Reading a phenylalanine patch on inorganic pyrophosphatase

A phenylalanine held out on a loop is the landmark of this site. It is flat, greasy and aromatic, and around it lie two prolines, a tyrosine, a second phenylalanine and a few charged side chains. The target is inorganic pyrophosphatase, the enzyme that splits pyrophosphate into phosphate, and the sequence used here may be only one domain of it. The binder is an antibody Fv, a heavy and a light variable domain that meet the target through their CDR loops. Every structure and every binding effect described here is computed, not measured.

Target sequence: MENLFWSRLDQLIASSEIIIDRPKGSRHPRYPDFTYPLDYGYLTGTTTVDGHGVDVWQGSVEHRRLTAIACTVDIEKKDAEIKLIIGCTEEDIGIIEDFHNGPFQSAIIIRRE

Starting binder, heavy then light chain: VH: EVQLLESGGGLVQPGGSLRLSCAASGFGHGILYVSWVRQAPGKGLEWVSAIYLADGSTYYADSVKGRFTISRDNSKNTLYLQMNSLRAEDTAVYYCAKGLWSFAYWGQGTLVTVSS VL: DIQMTQSPSSLSASVGDRVTITCRASQSIELFLNWYQQKPGKAPKLLIYAASILQSGVPSRFSGSGSGTDFTLTISSLQPEDFATYYCQQTFSLKGYTFGQGTKVEIK

A model of the two together, with the target as the first chain:
């Protein structure tokens, strides 16, 4: 039985454009020694708020299937977000988890199906 | 779970070479930053070298720069430290440690002794 | 290169004492400071990360504080198993995750 949550995310992705504004190897804007391990960006469209949309990790797999989300809590920004995980291997997902579990932010990964 | 196992330590003369290996297991966990850390007998911890697997960048402490080379074998999930032009002060237990923000995972260490 | 200076280099204390160890960075490292415990013949064990967050399984008698350049590890009531060497480490710069020189906590 497919959870409607995932199919609604598929609909959101299909009705949006993915913009990669932090390509793999680019510098983190706050910690420039840390480069992005994968392509990172956002969905444009109805989810965009003042230059910030739903965030997306785009991995190394040729297919662009949504396979997981990262649920983040940032104690400095005082926010909680979801980040879409598209085209990622299990190794890629582990890298994303490590990236988001630092001094100011914690994350859990919720895998699809 | 992630496990790290160092190997390749031993006795070597000054000016000699040695290659250390760090085998990582716990398949399914991504590895983003892995370091070599050494500890000379009776001394503190000294960070030696690391590789940032996001972009392949390598980093070295000044004490080893130009003599040591860190590398990875992607097909074997193994990290290497090639140590050349070894000196008596390189005598230490060498640990492999993993973590981008903190070293939650350490190997047991492998002893390198540089002596005439 | 970020240098980490730890103080004191050693101290003697009795079971039940409050122990304080300090660590100073040569430049701001924000909250990117970890504390490790090491016993003879063993690999180091992570106690505290992000300056103040206890690693899973670490007793609540350990606490960390500070930000920027000045950091403190506190053991509120020293136990027999806490006699060890303690290290701070910065993880602010990928160019070198440098350690303090260590603090040996000995039985008085």
């Amino acid at each position: 039985m497919e959870n409607l949550f995932w199919s609604r995310l598929d609909q959101l992705i299909a009705s949006s454009e993915i913009i990669i504004d932090r390509p793999k190897g680019s510098r983190h804007p706050r910690y420039p020694d840390f480069t992005y391990p994968l392509d990172y960006g956002y969905l444009t469209g109805t989810t965009t708020v003042d230059g910030h949309g739903v965030d997306v990790w785009q991995g190394s797999v040729e297919h662009r299937r949504l396979t997981a989300i990262a649920c983040t809590v940032d104690i400095e920004k005082k926010d909680a977000e979801i980040k879409l995980i598209i085209g990622c291997t299990e190794e890629d997902i582990g890298i994303i988890e490590d990236f988001h579990n630092g001094p100011f932010q914690s994350a859990i990964i919720i895998r699809r199906e | 779970e992630v496990q790290l196992l160092e190997s390749g330590g031993g006795l070597v003369q000054p000016g000699g070479s040695l290659r250390l290996s760090c085998a990582a297991s716990g398949f399914g966990h991504g590895i983003l930053y892995v370091s070599w850390v050494r500890q000379a007998p009776g001394k503190g911890l000294e960070w030696v070298s690391a590789i940032y697997l996001a972009d392949g960048s390598t980093y070295y402490a000044d004490s080893v720069k130009g003599r040591f080379t860190i590398s990875r074998d992607n097909s074997k999930n193994t990290l290497y430290l090639q140590m050349n032009s070894l000196r008596a002060e390189d005598t230490a237990v060498y640990y492999c440690a993993k973590g981008l923000w903190s070293f939650a995972y350490w190997g047991q260490g492998t002893l390198v002794t540089v002596s005439s | 290169d970020i240098q980490m200076t730890q103080s004191p280099s050693s101290l003697s204390a009795s079971v039940g004492d409050r122990v304080t160890i300090t660590c100073r960075a040569s430049q701001s490292i924000e909250l990117f400071l970890n504390w490790y415990q090491q016993k003879p013949g063993k690999a180091p064990k992570l106690l505290i990360y992000a300056a103040s967050i206890l690693q899973s399984g670490v007793p609540s008698r350990f606490s960390g504080s500070g930000s920027g350049t000045d950091f403190t590890l506190t053991i509120s009531s020293l136990q027999p198993e806490d006699f060890a060497t303690y290290y701070c480490q910065q993880t602010f710069s990928l160019k070198g995750y440098t350690f303090g020189q260590g603090t040996k906590v000995e039985i008085k």

Residues are numbered sequentially along each chain as shown. The prefixes H: and L: mark the binder's heavy and light chains; residues without a prefix belong to the target. The landmark is Phe34. In the starting model it meets H:Tyr52, H:Leu100, H:Trp101 and L:Leu94. H:Leu32 and H:Ala54 cover Pro37, H:Lys98 forms a salt bridge with Asp98, and L:Glu30 forms one with Arg30. Each step below edits the best design so far, called the reference.

Step 1 is H:Ile31Leu + H:Trp101Leu + L:Phe32Met. Taken together, these edits may well bind the target less tightly than the reference, according to the prediction, so the start remains the reference. H:Trp101, in CDR-H3, lies against Phe34, Asn101, Gly102 and Pro103, and its side chain hydrogen-bonds to the backbone of Asp98 and Asn101. L:Phe32, in CDR-L1, covers Tyr31, Pro103 and Phe104, while H:Ile31 only grazes Ile95. The variant's pose is too uncertain to read new contacts. A likely reason is that leucine is smaller than tryptophan and has no ring to offer this aromatic patch.

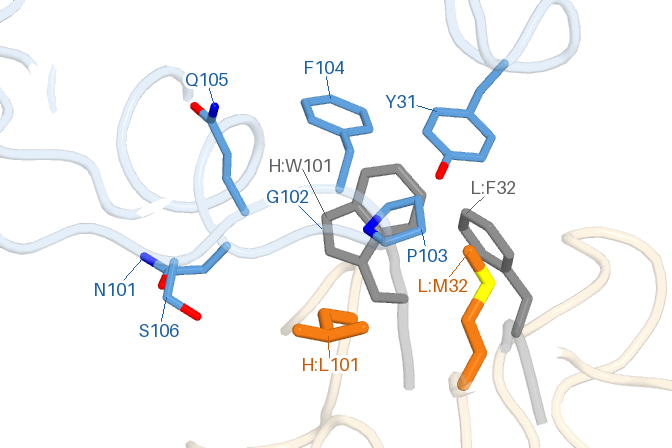
H:Trp101Leu and L:Phe32Met beside the target's Tyr31, Asn101, Gly102, Pro103 and Phe104, with old side chains gray, new ones orange and target residues blue. The close-ups each come from a single predicted structure, whose polar contacts are dashed; a bond that most other predictions lack is treated as absent in the text.

Step 2 is H:Tyr52Gly + H:Trp101Arg + L:Phe92Ser. Against the target, this variant is predicted to perform worse than the reference, which stays in place. H:Tyr52, in CDR-H2, packs against Phe34 and Thr35, and its side chain hydrogen-bonds to the backbone of Thr35. L:Phe92, in CDR-L3, rests on Tyr31. No reliable placement emerges for the replacements. All three edits remove an aromatic ring from a surface rich in rings, which probably costs packing, though the loss can't be divided among them.

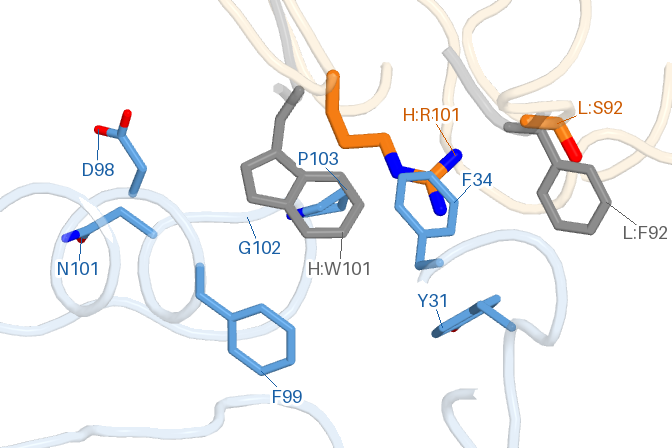
H:Trp101Arg and L:Phe92Ser near the target's Tyr31, Phe34, Asn101, Gly102 and Pro103, with the variant laid onto the earlier design's pose.

Step 3 is L:Phe32Tyr + L:Thr91Leu. For this variant, predicted binding to the target probably deteriorates, and the reference is kept. L:Phe32 sits among Tyr31, Pro103 and Phe104; L:Thr91, in CDR-L3, has only a marginal contact with Phe34. The new contacts can't be trusted. Tyrosine keeps the ring but adds a polar hydroxyl, which may be unwelcome in such a greasy spot. The leucine could equally be at fault.

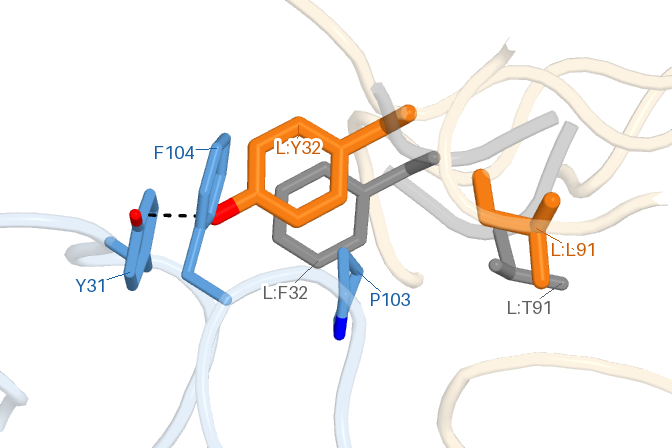
L:Phe32Tyr and L:Thr91Leu beside the target's Tyr31, Pro103 and Phe104.

Step 4 is H:Leu32Met + H:Tyr52Leu + L:Ala50Leu. The computed interface of this variant is likely worse than that of the reference, which carries on unchanged. H:Leu32, in CDR-H1, packs on Pro37 and Ile95; H:Tyr52 holds its place on Phe34 and Thr35; L:Ala50, in CDR-L2, touches Pro103. The model gives no dependable view of what replaces them. All three new side chains are hydrophobic, so greasiness alone is evidently not enough. The missing ring at H:52 is one plausible cause.

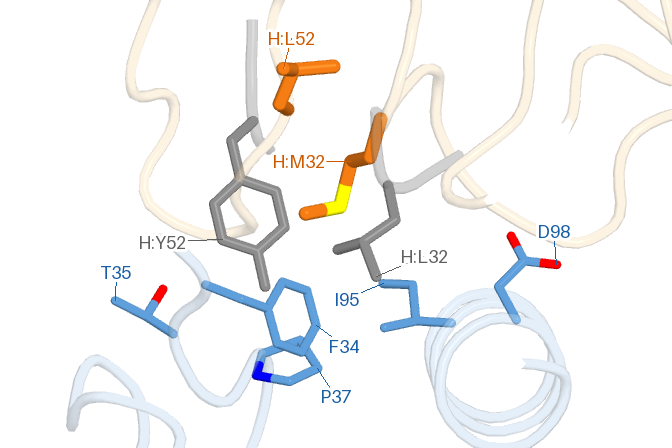
H:Leu32Met and H:Tyr52Leu near the target's Phe34, Thr35, Pro37, Ile95 and Asp98.

Step 5 is H:Gly28Asp + H:Leu100Gln. The pair is a predicted loss for binding, and the reference doesn't change. H:Gly28, in CDR-H1, lies at the rim with a faint contact to Glu90. H:Leu100, in CDR-H3, packs directly on Phe34. The variant's own contacts remain unclear. Glutamine is polar where leucine is greasy, so it probably makes a poorer partner for the phenylalanine ring, but the aspartate came along too and its share is unknown.

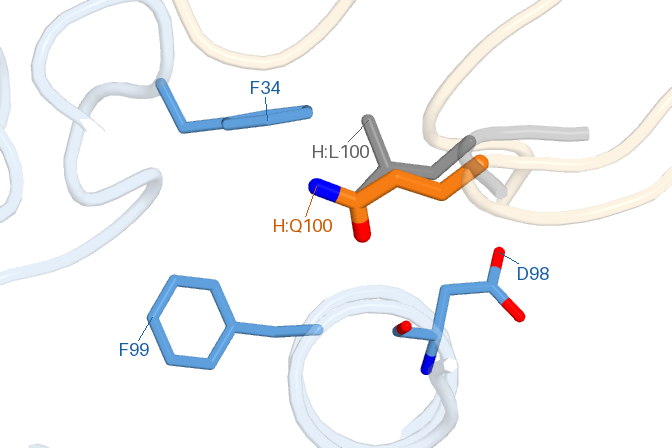
H:Leu100Gln beside the target's Phe34, Asp98 and Phe99.

Step 6 is H:Tyr52Asn + H:Asp55Tyr. Taken as a pair, these edits may well bind the target less tightly than the reference, the model suggests, and they are not carried forward. Both positions are in CDR-H2. H:Tyr52 supplies the ring against Phe34 and the hydrogen bond to the backbone of Thr35, while H:Asp55 hydrogen-bonds to Thr35 itself. The replacements have no settled position in the model. Asparagine is small and polar, so it can't restore the lost aromatic packing; the new tyrosine next door doesn't appear to make up for it.

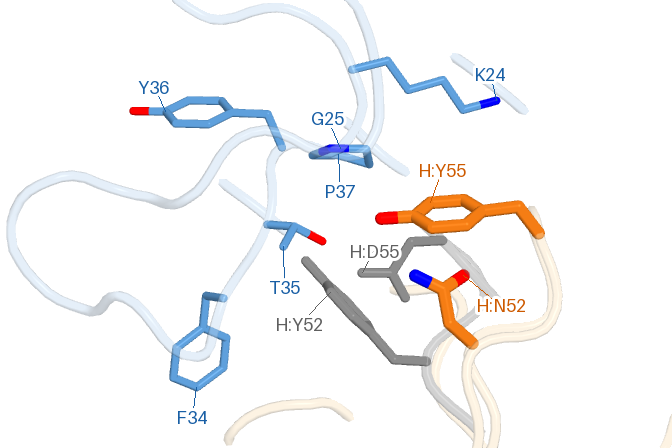
H:Tyr52Asn and H:Asp55Tyr around the target's Lys24, Phe34, Thr35 and Pro37, with the variant laid onto the earlier design's pose.

Step 7 is H:Tyr59Gly + H:Leu100Met + L:Ala50Gly. Against the target, this variant is expected to perform worse than the reference, so the start still leads. H:Tyr59, in CDR-H2, makes slight contact with Asp33; H:Leu100 packs on Phe34; L:Ala50 sits on Pro103. What the edited loops touch is uncertain. The two glycines strip away side chains at the edges, which may weaken the fit. Methionine is still hydrophobic, and nothing here shows whether it helps or hurts by itself.

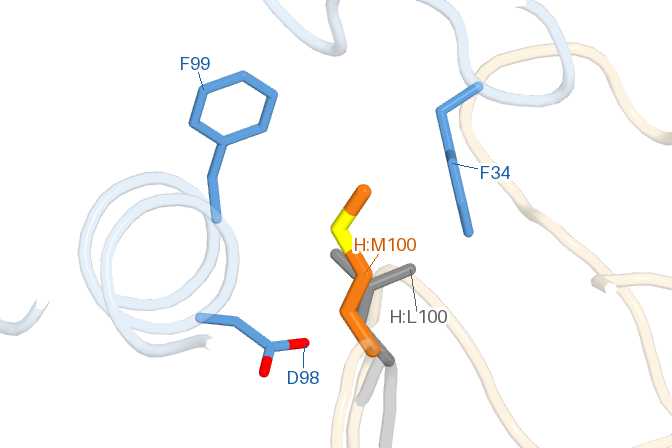
H:Leu100Met beside the target's Phe34, Asp98 and Phe99.

Step 8 is H:Ala54Asn + L:Ser93His. For this variant, modelled binding to the target probably deteriorates, and the reference holds. H:Ala54, in CDR-H2, packs its small side chain on Pro37. L:Ser93, in CDR-L3, brushes Asp33. Neither new side chain can be placed with confidence. Asparagine brings a polar amide to a contact with a greasy proline, which is a reasonable suspect, though the histidine hasn't been tested apart from it.

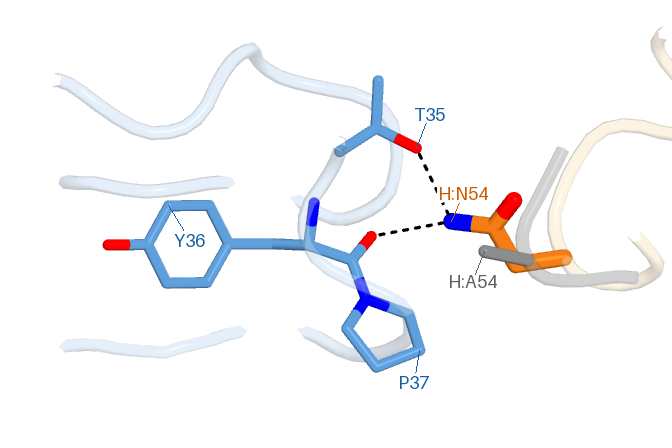
H:Ala54Asn beside the target's Thr35, Tyr36 and Pro37.

Step 9 is H:His29Ser + L:Ser93Lys. The computed interface of this variant is likely better than that of the reference, so it becomes the new reference. The contacts say little about why. H:29, in CDR-H1, has no steady partner on the target before or after, and L:Lys93 touches Asp33 as lightly as the serine did. Lysine's positive charge near a negative aspartate is a sensible guess at the gain, but neither edit is isolated.

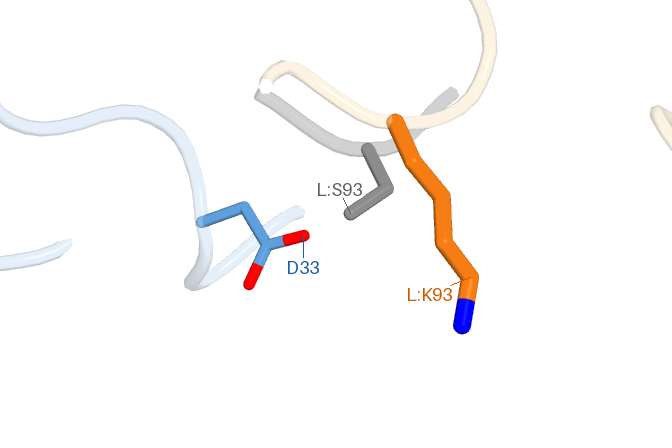
L:Ser93Lys beside the target's Asp33.

Step 10 is H:Gly30Ser + H:Tyr52Trp + H:Ala54Gly. Together they are a large predicted loss for binding, and the step 9 design remains the reference. H:Gly30, in CDR-H1, lightly touches Glu91, Gly94 and Ile95. H:Tyr52 still covers Phe34 and Thr35, and H:Ala54 still sits on Pro37. The variant's contacts can't be read with any assurance. Tryptophan keeps an aromatic ring at H:52, whereas glycine at H:54 gives up the side chain that met Pro37. That may be part of the cost.

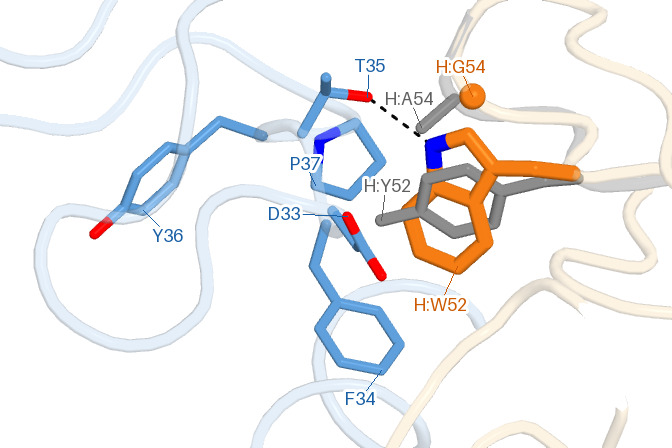
H:Tyr52Trp and H:Ala54Gly near the target's Asp33, Phe34, Thr35 and Pro37.

Step 11 is H:Gly99Val + H:Leu100Ile. Taken as a pair, these edits may well bind the target far less tightly than the reference, by prediction, and they are dropped. Both sit in CDR-H3. H:Gly99 just reaches Asp98, and H:Leu100 now packs on both Phe34 and Phe99. The altered loop has no trustworthy pose. Valine puts bulk where glycine had none, which may disturb the loop at the centre of the interface. Isoleucine's own effect stays hidden.

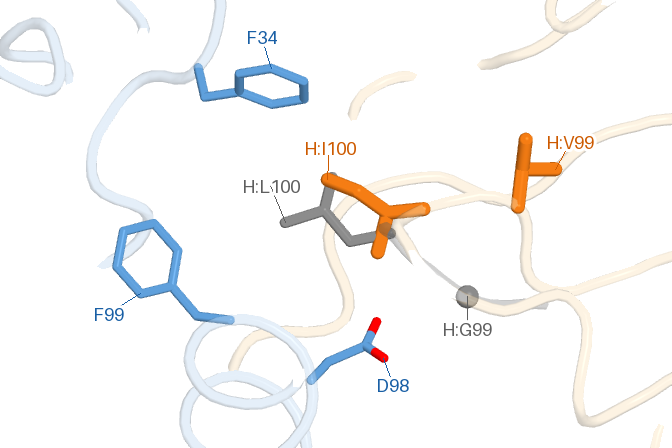
H:Gly99Val and H:Leu100Ile near the target's Phe34, Asp98 and Phe99, with the variant laid onto the earlier design's pose.

Step 12 is H:Tyr52Trp + H:Ala54Thr + L:Phe32Leu. Against the target, this variant is predicted to perform better than the reference, and it takes over that role. The whole pose shifts. H:Trp52 keeps its packing on Phe34 but loses the contacts with Thr35, including the hydrogen bond. H:Thr54 reaches Ile95 as well as Pro37, and L:Leu32 still covers Tyr31, Pro103 and Phe104. Elsewhere, H:Trp101 gains Tyr31, the backbone of L:Leu94 hydrogen-bonds to Asp33, and L:Lys95 packs on Asp33. In exchange, H:Leu32 leaves Pro37, H:Asp55 gives up its hydrogen bond to Thr35, and H:Leu100 leaves Phe99. Threonine is larger than alanine, which probably helps it span two greasy neighbors, but the gain belongs to the trio.

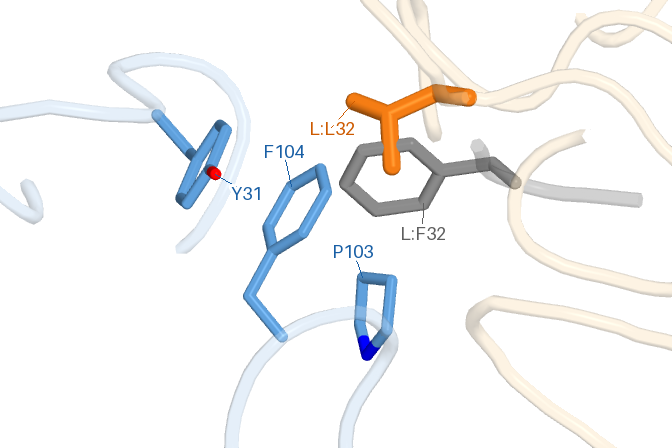
L:Phe32Leu beside the target's Tyr31, Pro103 and Phe104.

Step 13 is H:Tyr33Phe + H:Trp101Phe. For this variant, predicted binding to the target probably deteriorates by a wide margin, so the step 12 design stays the reference. H:Tyr33, in CDR-H1, has minor contact with Phe34 and Asp98. H:Trp101 now packs on Tyr31, Phe34 and Pro103. The replacements can't be located reliably. Phenylalanine is aromatic but smaller than tryptophan, so it probably covers less of this cluster; the hydroxyl lost at H:33 may matter too.

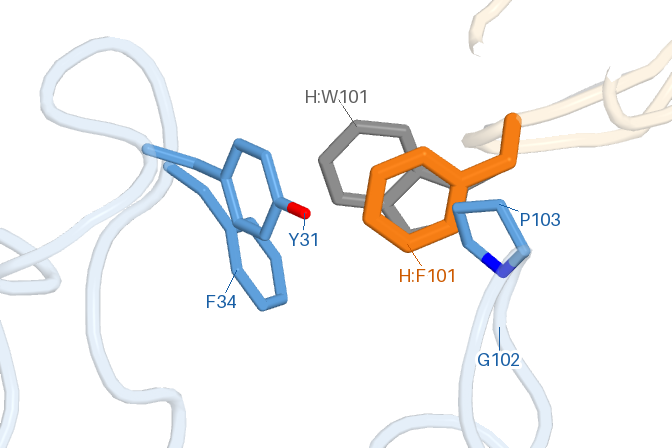
H:Trp101Phe near the target's Tyr31, Phe34, Gly102 and Pro103, with the variant laid onto the earlier design's pose.

Step 14 is H:Thr54Gln + H:Asp55Ala + L:Lys93Tyr. The computed interface of this variant is likely far worse than that of the reference, which is retained. H:Thr54 packs on Pro37 and Ile95, H:Asp55 no longer has a steady partner, and L:Lys93 has a light touch on Asp33. The new arrangement is unresolved. Glutamine is longer and more polar than threonine, so it may suit the Pro37 and Ile95 surface poorly. The other two edits cloud that reading.

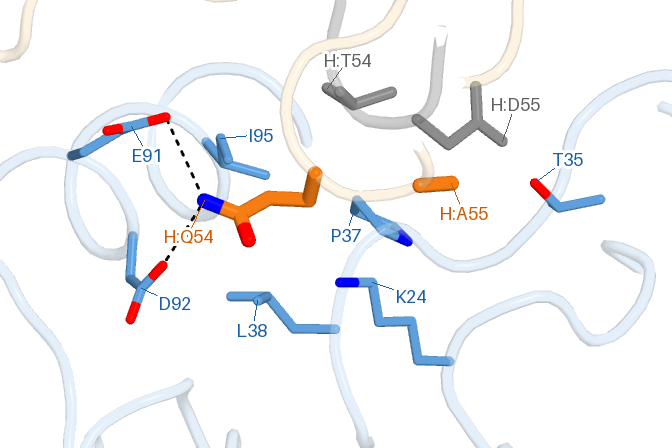
H:Thr54Gln and H:Asp55Ala near the target's Lys24, Thr35, Pro37 and Ile95.

Step 15 is H:Ser29Val + H:Leu100Tyr. The pair is a predicted loss for binding, and the reference stands. This time the new contacts are visible, and the pose has moved. H:Tyr100 packs on Phe34, Asp98 and Phe99, and its side chain hydrogen-bonds to the backbone of Thr35. H:Trp101 picks up His28 and hydrogen bonds to the backbone of Asp98 and Phe99. Against that, H:Leu32 loses Asp98, H:Thr54 loses Ile95, L:Lys95 loses Asp33, and H:Val29 gives up faint contacts with Glu90 and Gly94. The bulkier tyrosine may gain at the center by costing the edges, but the contacts don't settle the matter.

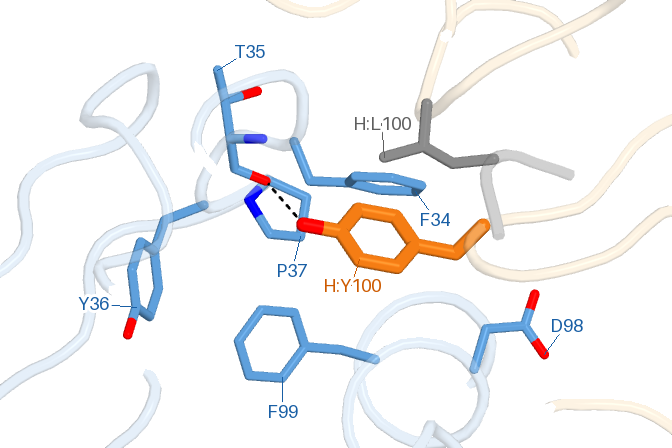
H:Leu100Tyr near the target's Phe34, Thr35, Asp98 and Phe99, with the old binder laid onto the new pose.

Step 16 is L:Lys93Ser + L:Lys95Ser. Taken as a pair, these edits may well bind the target far less tightly than the reference, in the model's estimate, and both lysines stay. Both positions are in CDR-L3 and face Asp33: L:Lys95 packs on it, and L:Lys93 makes slight contact. The serines have no clear pose. Two positive charges near a negative side chain disappear at once, which is a likely reason for the drop, though it doesn't say which lysine matters more.

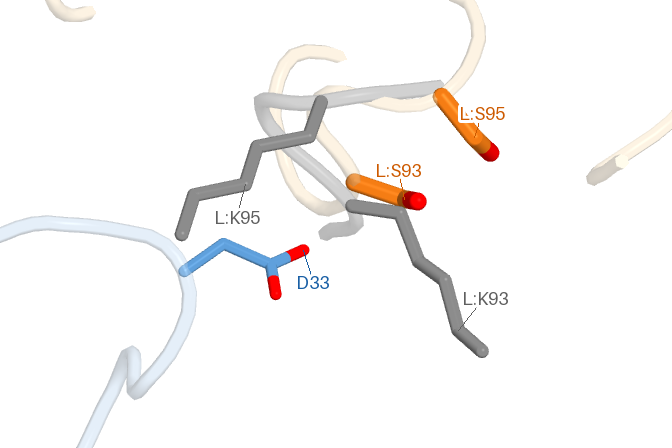
L:Lys93Ser and L:Lys95Ser beside the target's Asp33.

Step 17 is H:Gly30Ser + H:Ser102Trp. Against the target, this variant is predicted to perform better than the reference, and it replaces it. H:30 has no steady contact before or after. H:Ser102, at the end of CDR-H3, had none either, but H:Trp102 packs on Gly102 and Pro103. A large aromatic side chain covering a surface that serine left open is the probable source of the gain, although the serine at H:30 came with it.

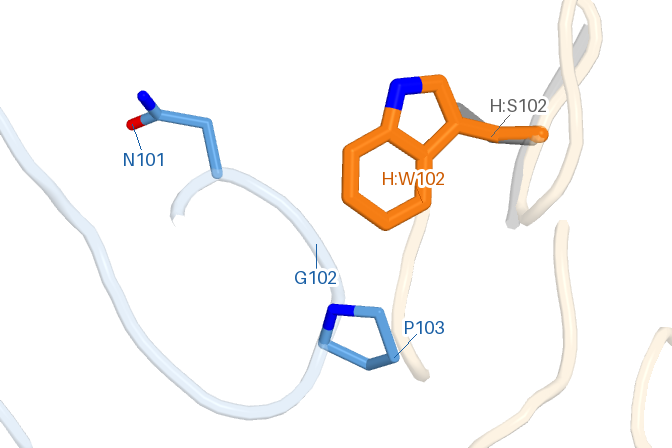
H:Ser102Trp beside the target's Asn101, Gly102 and Pro103.

The step 17 design is the overall best, and its predicted binding is far better than the start's. It carries H:His29Ser, H:Gly30Ser, H:Tyr52Trp, H:Ala54Thr, H:Ser102Trp, L:Phe32Leu and L:Ser93Lys. The model is only moderately confident in its interface.

Best design, heavy then light chain: VH: EVQLLESGGGLVQPGGSLRLSCAASGFGSSILYVSWVRQAPGKGLEWVSAIWLTDGSTYYADSVKGRFTISRDNSKNTLYLQMNSLRAEDTAVYYCAKGLWWFAYWGQGTLVTVSS VL: DIQMTQSPSSLSASVGDRVTITCRASQSIELLLNWYQQKPGKAPKLLIYAASILQSGVPSRFSGSGSGTDFTLTISSLQPEDFATYYCQQTFKLKGYTFGQGTKVEIK

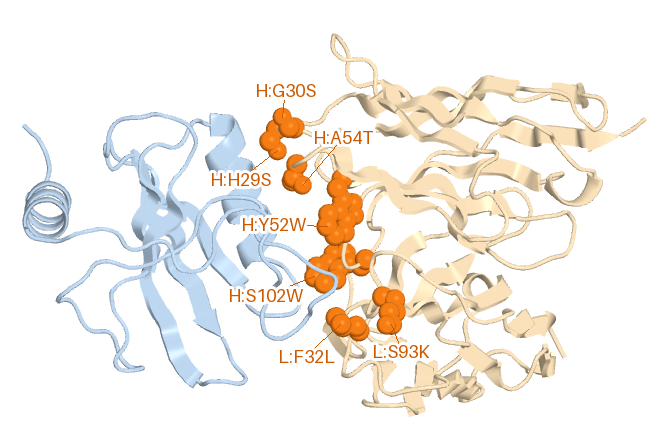
The whole final complex, with the target pale blue, the binder pale orange and the side chains that differ from the start shown as orange spheres.

What does this target want from a binder? The predictions favor a broad aromatic and greasy face around Phe34. H:101 is the clearest case: leucine, arginine and phenylalanine all came with losses, so tryptophan looks worth keeping. H:52 seems to want a ring, since glycine, leucine and asparagine all fared worse. Tryptophan there appeared in one poor trio and one improved trio, so its company matters. H:100 is best left as leucine on present evidence, because glutamine, methionine, isoleucine and tyrosine all arrived in weaker designs, never alone.

Around that center, H:54 favors a compact side chain that can pack on Pro37 and Ile95. Threonine fits; asparagine, glutamine and glycine came with losses. L:32 accepts leucine against Tyr31, Pro103 and Phe104, while tyrosine and methionine appeared only in weaker combinations. H:102 offers room for a tryptophan over Gly102 and Pro103.

Charge matters at the edge. The predictions favor lysines at L:93 and L:95 near Asp33, and L:Glu30, never edited, keeps its salt bridge with Arg30 in the final model. What to avoid is polar or shrunken side chains on the greasy patch, extra bulk at H:Gly99, and the removal of both lysines. Since every step combined edits, single changes would be the best next test of these lessons.